# Substitutions in a nanobody designed against a nitrogen fixation protein

The target is a nitrogen fixation protein from Alphaproteobacteria.

Target sequence: MSNQKTCPSTTGDTATAEIIGVIGTDGLVRNIPTPIPLTDEMRESVGPRPERIFRLAGPCMEGRCANWQNKACALIDRMREQAERLQLATDAADKLPRCAIRPTCVWWRQRGPEACQICPQVAYNPS

Starting nanobody, numbered sequentially along the chain: QVQLQESGGGLVQAGGSLRLSCAASGSTSNILNSGWYRQAPGKEREFVAGIFINGAIEYADSVKGRFTISRDNAKNTVYLQMNSLKPEDTAVYYCAVLILEYDPNHPDKPSLKTYWGQGTQVTVSS

Predicted starting complex, target first:
């Protein structure tokens, strides 16, 4: 199979973006069971920045991404540090949220279950 | 199923104000986003303002500072307060809502649907 890595936090500028979660009233990402393609019709009906409503997934650009440092995605590490400052415990690795892209997710491959406990808090500019 | 009813359009002189309303009825518990769009004759429909389920708000650059979107969740109604109106604001204004829908026979395959209102005419005279 492909060695493709999936970015779980892409933007609406990504032509092949898929919706893998929605942002709830509390500002946290809630995963949906099956990815939904981000169609042109939806882009027209949600305003210019669909990542403000959705968690979007797309191909990981690796070295072409500004977040790619030291052969890894640095965004998940920065968000882990923030979660530690907020004292958000992540001791429930066996209670992972259902995730449609986990097998190819670059955050999962880098940090395993810890990434998934932090992932709902990584919301694009909610206000 | 969701039905949307816009109201509040009309004719106003430049510099004036109008308030549009969009009342939603039906299965409204899963609205992720509500927004206002407009279409002038001979032009493509364009985004005006949106309010997201988490309360975040976004405006088109052409209306920032003049238009204000708001929501009354108890009435399932979204408003667009339009101040300092200009002739170029003349258009049919549409509200739209984006809803995450689950089919009880296929709960692992939700869908996203956009529902549109019928539109309300706003005309700004010089």
């Amino acid at each position: 199979m492909s060695n493709q890595k999936t970015c779980p936090s892409t933007t609406g500028d990504t032509a092949t973006a898929e919706i893998i979660g929605v942002i709830g009233t509390d500002g946290l990402v809630r995963n949906i069971p099956t990815p939904i393609p981000l169609t042109d019709e939806m882009r027209e009906s949600v305003g210019p920045r669909p990542e403000r409503i959705f968690r979007l997934a797309g191909p990981c650009m690796e070295g072409r991404c500004a977040n790619w440092q030291n052969k890894a995605c640095a965004l998940i590490d920065r968000m882990r540090e923030q979660a530690e400052r907020l004292q958000l415990a992540t001791d429930a690795a066996d209670k992972l949220p259902r995730c449609a892209i986990r097998p190819t997710c670059v955050w999962w491959r880098q940090r395993g279950p810890e990434a998934c406990q932090i992932c709902p808090q990584v919301a694009y500019n909610p206000s | 199923q969701v039905q949307l009813q816009e109201s509040g359009g009309g004719l106003v002189q430049a510099g004036g104000s109008l308030r549009l309303s969009c009342a939603a009825s039906g299965s409204t518990s899963n609205i992720l986003n509500s927004g206002w769009y407009r279409q002038a004759p001979g032009k493509e429909r364009e985004f005006v303002a949106g309010i997201f389920i988490n309360g975040a708000i976004e405006y088109a650059d052409s209306v920032k500072g003049r238009f204000t979107i708001s929501r009354d969740n108890a009435k399932n109604t979204v408003y667009l307060q339009m101040n300092s109106l200009k002739p170029e604001d003349t258009a049919v204004y549409y509200c739209a809502v984006l809803i995450l829908e689950y089919d009880p026979n296929h709960p692992d395959k939700p869908s996203l649907k956009t529902y549109w209102g019928q539109g309300t005419q706003v005309t700004v005279s010089s």

All structures, and all gains, losses and ties in binding, are computed rather than measured.

## 1. A to G at position 56

Binder A56, in CDR2, only grazes target R52. Replacing it with glycine appears to help predicted binding, and this mutant becomes the current lead. G56 makes marginal contact with target P126, while binder E58 gains packing against target R49 and binder N54 loses it against target I23. Glycine's backbone freedom may let the loop settle more comfortably.

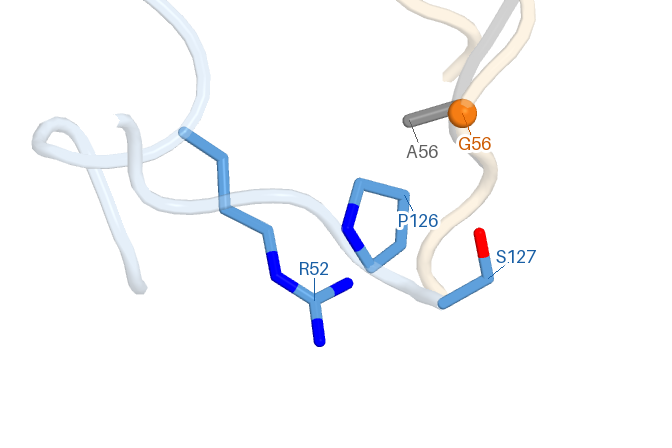
A to G at position 56, with the old side chain gray, the new one orange, and target R52, P126 and S127 blue. These views use one predicted model apiece and draw its polar contacts as dashes; some don't hold up in repeat predictions, and the text doesn't count them.

## 2. I to F at position 57, E to Y at position 58

Binder I57 hydrogen-bonds through its backbone to target R52, while binder E58 rests against target P48 and forms a salt bridge with R49. The pair amounts to a predicted downgrade in binding. F57 barely reaches R52, and Y58 shifts to the target's S45–G47 stretch. Losing the salt bridge is a plausible cause, although neither substitution is isolated.

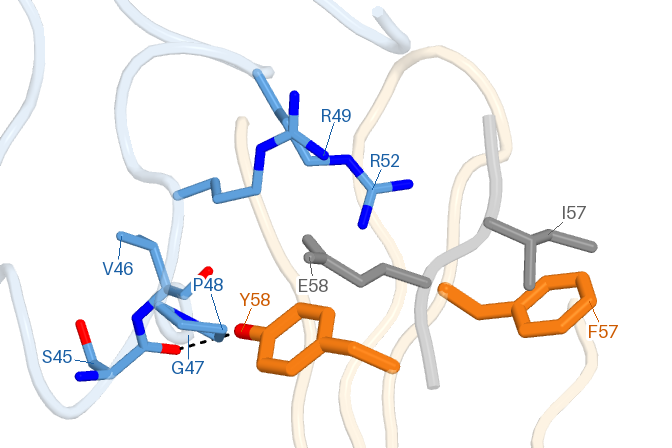
I to F at position 57 and E to Y at position 58, with target S45–R49 and R52.

## 3. L to R at position 98

Binder L98, in CDR3, packs against target V46 and F54. With arginine here, predicted affinity moves sharply downward. No reliable binding arrangement emerges, probably because this hydrophobic patch cannot accommodate a long, charged side chain.

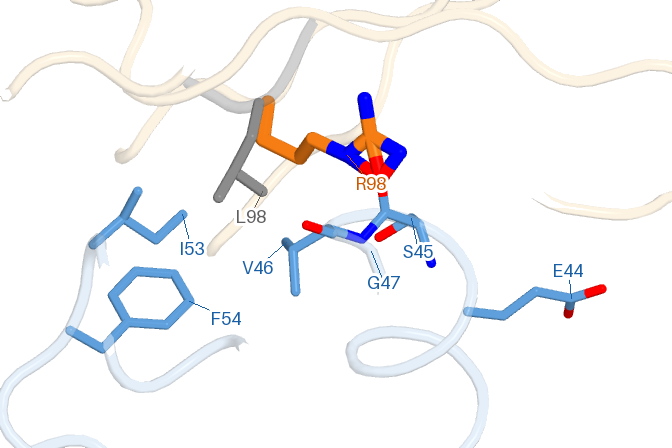
L to R at position 98, with target V46, I53 and F54.

## 4. F to Y at position 52, I to T at position 53

Binder F52 lies against target R52 and I53, and binder I53 against target G24 and T25. This mutant is predicted to bind about as well as the current lead and is not retained. Both new residues keep the same partners, suggesting that these sites tolerate a hydroxyl group.

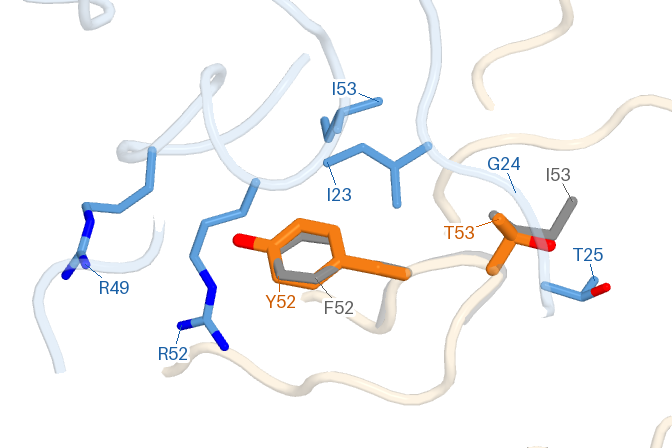
F to Y at position 52 and I to T at position 53, with target G24, T25, R52 and I53.

## 5. I to L at position 53, L to E at position 112

Binder I53 contacts target G24 and T25, while L112, in CDR3, covers target I36, M42 and F54. Together the substitutions appear to hurt predicted binding severely, and the binder cannot be placed with confidence. Glutamate is the likelier cause, since burying a carboxylate among nonpolar residues is costly, but it is not tested alone.

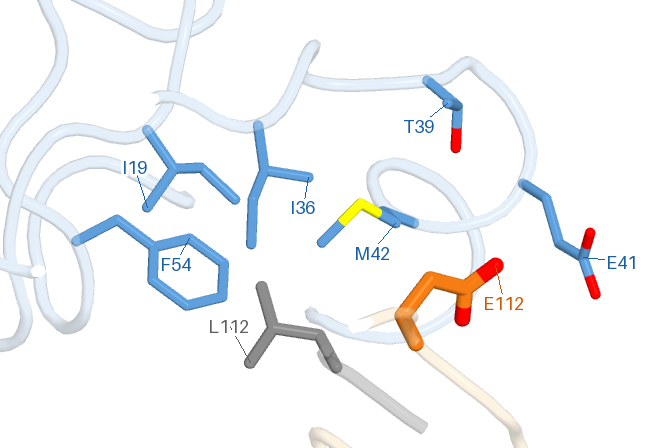
L to E at position 112, with target I19, I36, M42 and F54.

## 6. T to L at position 114

Binder T114, in CDR3, packs against target S45 and hydrogen-bonds to it. Leucine can be regarded as neutral for predicted binding, so the current lead stands. L114 loses the hydrogen bond but contacts target E41 as well as S45, which may compensate.

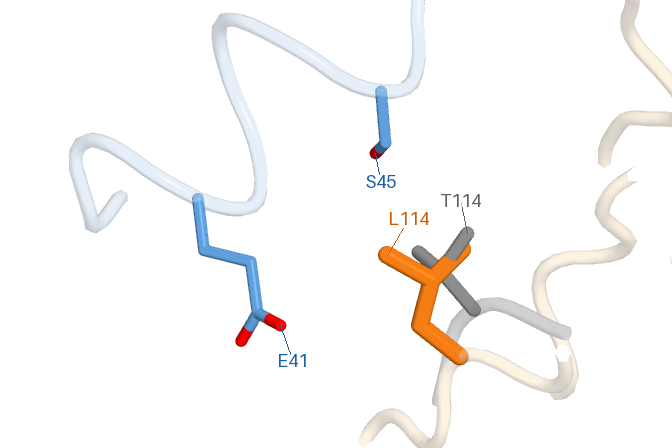
T to L at position 114, with target E41 and S45.

## 7. N to S at position 54

Binder N54, in CDR2, leans on target T25. With serine, computed affinity stays essentially level, and asparagine is kept. S54 only brushes target I23, G24, T25 and G27, so the original packing probably contributes little.

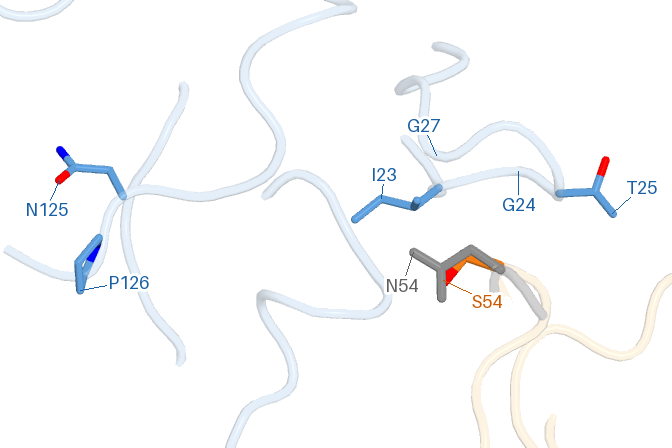
N to S at position 54, with target I23, G24, T25 and G27.

## 8. N to L at position 33, G to P at position 56

Binder N33, in CDR1, contacts target I53, and binder G56 grazes target P126. This mutant is predicted to bind worse than the current lead. L33 moves to target V46 and P56 meets target R52. Elsewhere, binder Y37 loses hydrogen bonds to the target backbone at V46 and G47, and binder I53 leaves target G24. Proline's rigidity may distort CDR2, although leucine could also contribute.

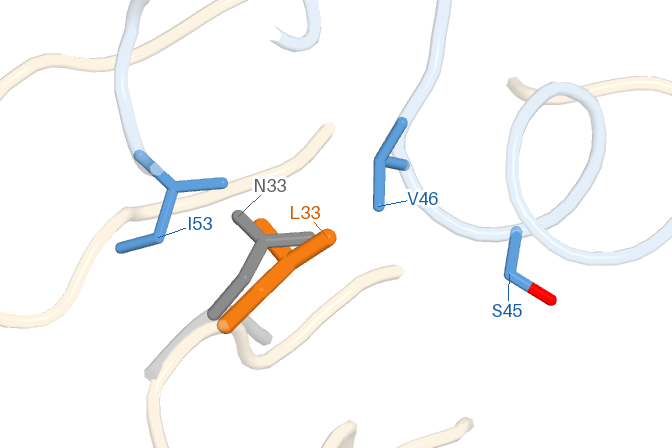
N to L at position 33, with target S45, V46 and I53.

## 9. E to Q at position 58, P to V at position 107

Binder E58 pairs its charge with target R49, while P107, in CDR3, scarcely meets target P33. The substitutions appear to hurt modelled binding. V107 remains peripheral, and Q58 trades the salt bridge for hydrogen bonds to the target backbone at V46 and R49. Together with mutant 2, this suggests that the negative charge matters, though both mutants carry a second change.

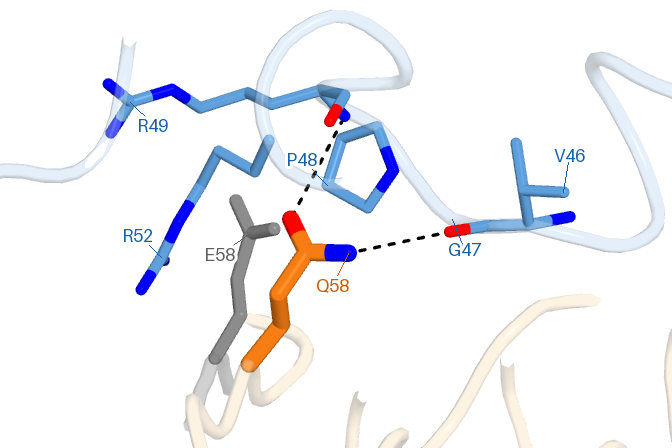
E to Q at position 58, with target V46, P48, R49 and R52.

## 10. N to S at position 54, G to P at position 56

Binder N54 contacts target T25, and binder G56 lies just within reach of target P126. The combination represents a large predicted downgrade in binding. Both new residues touch the target only lightly. Because serine alone is neutral in mutant 7, proline is the probable cause, alone or through the pairing. Its ring may forbid a backbone shape that glycine allows.

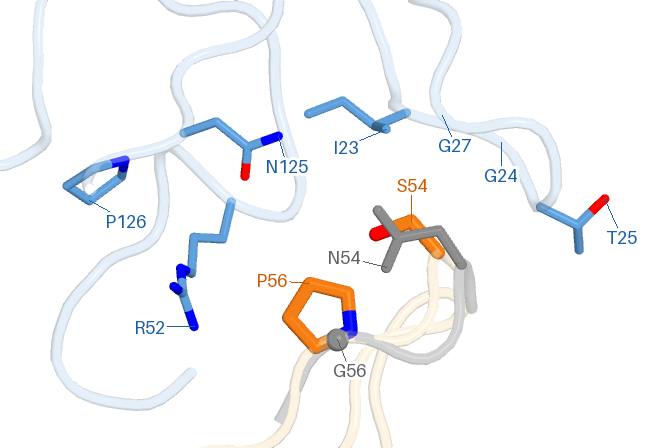
N to S at position 54 and G to P at position 56, with target I23–T25, R52 and P126.

## 11. D to W at position 108, S to W at position 111

In CDR3, the backbone of D108 hydrogen-bonds to target T34, and S111 skims target I36. With both tryptophans, predicted affinity falls steeply. The same contacts persist, so they do not explain the loss. Two bulky rings might disturb the loop's preferred conformation.

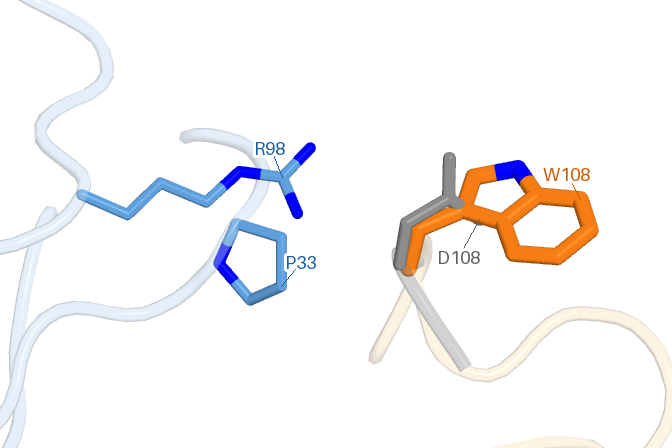
D to W at position 108, with target P33 and R98.

## 12. N to D at position 33, L to F at position 98

Binder N33 rests on target I53, and binder L98 on target V46 and F54. This mutant is predicted to bind far worse, and its placement is too uncertain to assign contacts. Phenylalanine may crowd the hydrophobic patch, aspartate may bring an unpaired charge beside it, or both.

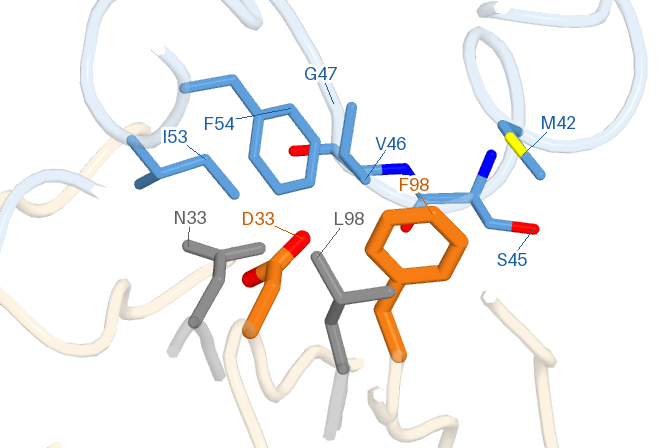
N to D at position 33 and L to F at position 98, with target M42, V46, I53 and F54.

## 13. S to V at position 111, L to M at position 112

Binder S111 lightly touches target I36, while binder L112 sits against target I36, M42 and F54. The pair appears neutral for predicted binding and is not carried forward. Both residues keep their partners, suggesting that another flexible, nonpolar side chain can serve at position 112. Binder Y37 loses the same hydrogen bonds as in mutant 8, so these seem dispensable.

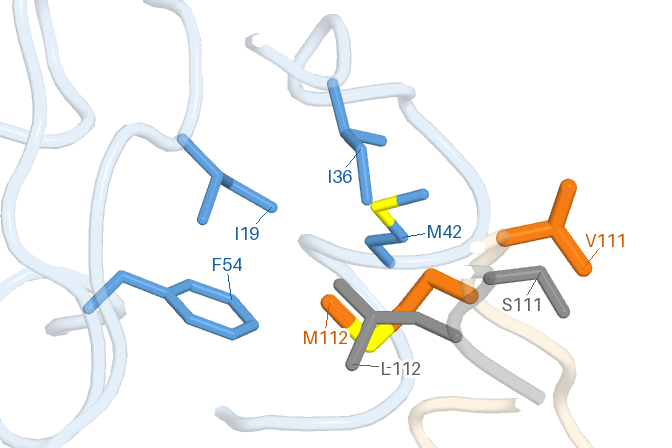
S to V at position 111 and L to M at position 112, with target I19, I36, M42 and F54.

## 14. I to F at position 53, T to S at position 114

Binder I53 contacts target G24 and T25, and binder T114 hydrogen-bonds to target S45. These substitutions count as a downgrade in computed binding. F53 additionally reaches target V22 and I53, and binder R45 gains a salt bridge with target E44, but S114 nearly disengages from S45. Added contacts evidently do not ensure a gain, and the cause of the loss is unresolved.

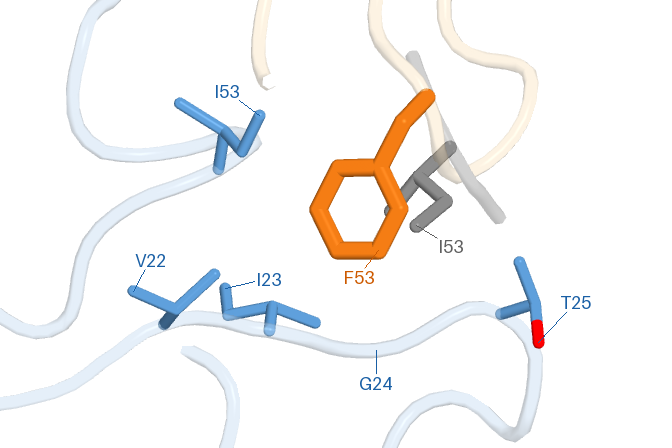
I to F at position 53, with target V22, G24, T25 and I53.

## 15. P to L at position 110

Binder P110, in CDR3, lies against target P33. Under this substitution, expected affinity drops markedly, and no credible complex is obtained. Since leucine is also nonpolar, the site probably depends on proline's compact ring or its restraint of the loop.

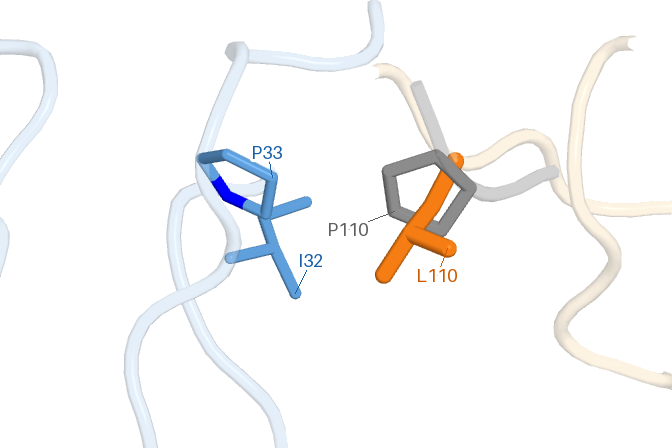
P to L at position 110, with target I32 and P33.

## 16. F to R at position 52, L to V at position 98

Binder F52 contacts target R52 and I53, and binder L98 contacts target V46 and F54. This mutant is predicted to bind better and becomes the current lead. Binder R52 keeps both partners despite approaching the like charge of target R52, while V98 packs against target M42 and V46. Valine may fit the patch more easily, and arginine's aliphatic stem may stand in for the ring, but their contributions cannot be separated.

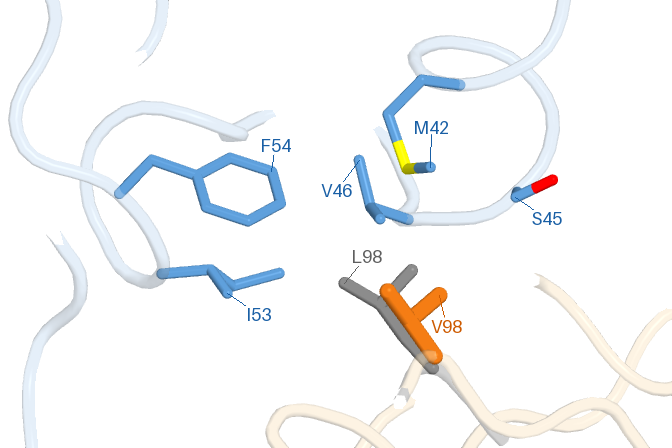
L to V at position 98, with target M42, V46 and F54.

## 17. N to Q at position 33, T to A at position 114

Binder N33 meets target I53, and binder T114 hydrogen-bonds to target S45. The pair can be considered neutral for predicted binding and is not adopted. Q33 keeps I53 and adds packing with target V46 and a hydrogen bond to its backbone, while A114 only grazes target M42 and S45. The gain and loss may cancel.

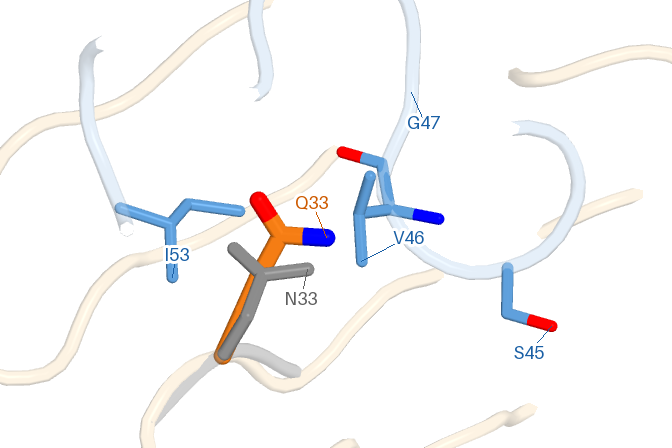
N to Q at position 33, with target S45, V46, G47 and I53.

## Best design and target preferences

Mutant 16 is the best design, with predicted binding far better than the starting nanobody's and a moderately confident interface. It carries A to G at position 56, F to R at position 52 and L to V at position 98.

Final sequence: QVQLQESGGGLVQAGGSLRLSCAASGSTSNILNSGWYRQAPGKEREFVAGIRINGGIEYADSVKGRFTISRDNAKNTVYLQMNSLKPEDTAVYYCAVVILEYDPNHPDKPSLKTYWGQGTQVTVSS

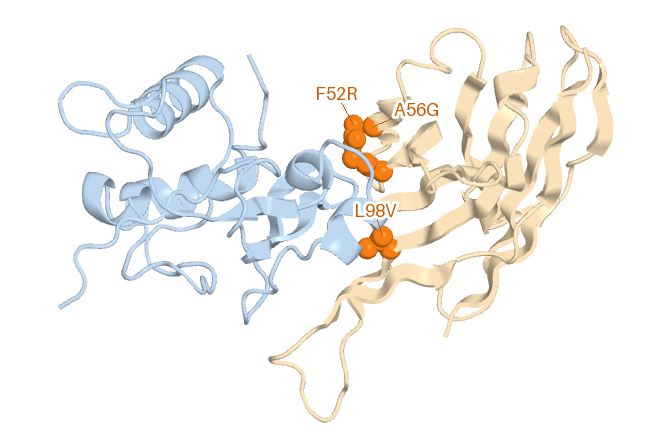
The final complex, with the target pale blue, the binder pale orange and the substituted side chains as orange spheres.

The predictions favor modestly sized nonpolar residues over the target patch formed by I36, M42, V46 and F54: valine or leucine at binder position 98, and leucine or methionine at 112. They also favor glycine at 56, proline at 110 against target P33, and probably glutamate at 58 opposite target R49. Binder framework residues Y37 and F47 contact the target's S45–P48 stretch but remain untested.

Binder position 52 accommodates several large side chains, while 54 and 114 tolerate some variation. The predictions argue against arginine at 98 and leucine at 110. On the less direct evidence of paired substitutions, they also disfavor an aromatic ring at 98, a negative charge at 112, proline at 56, and tryptophans at both 108 and 111.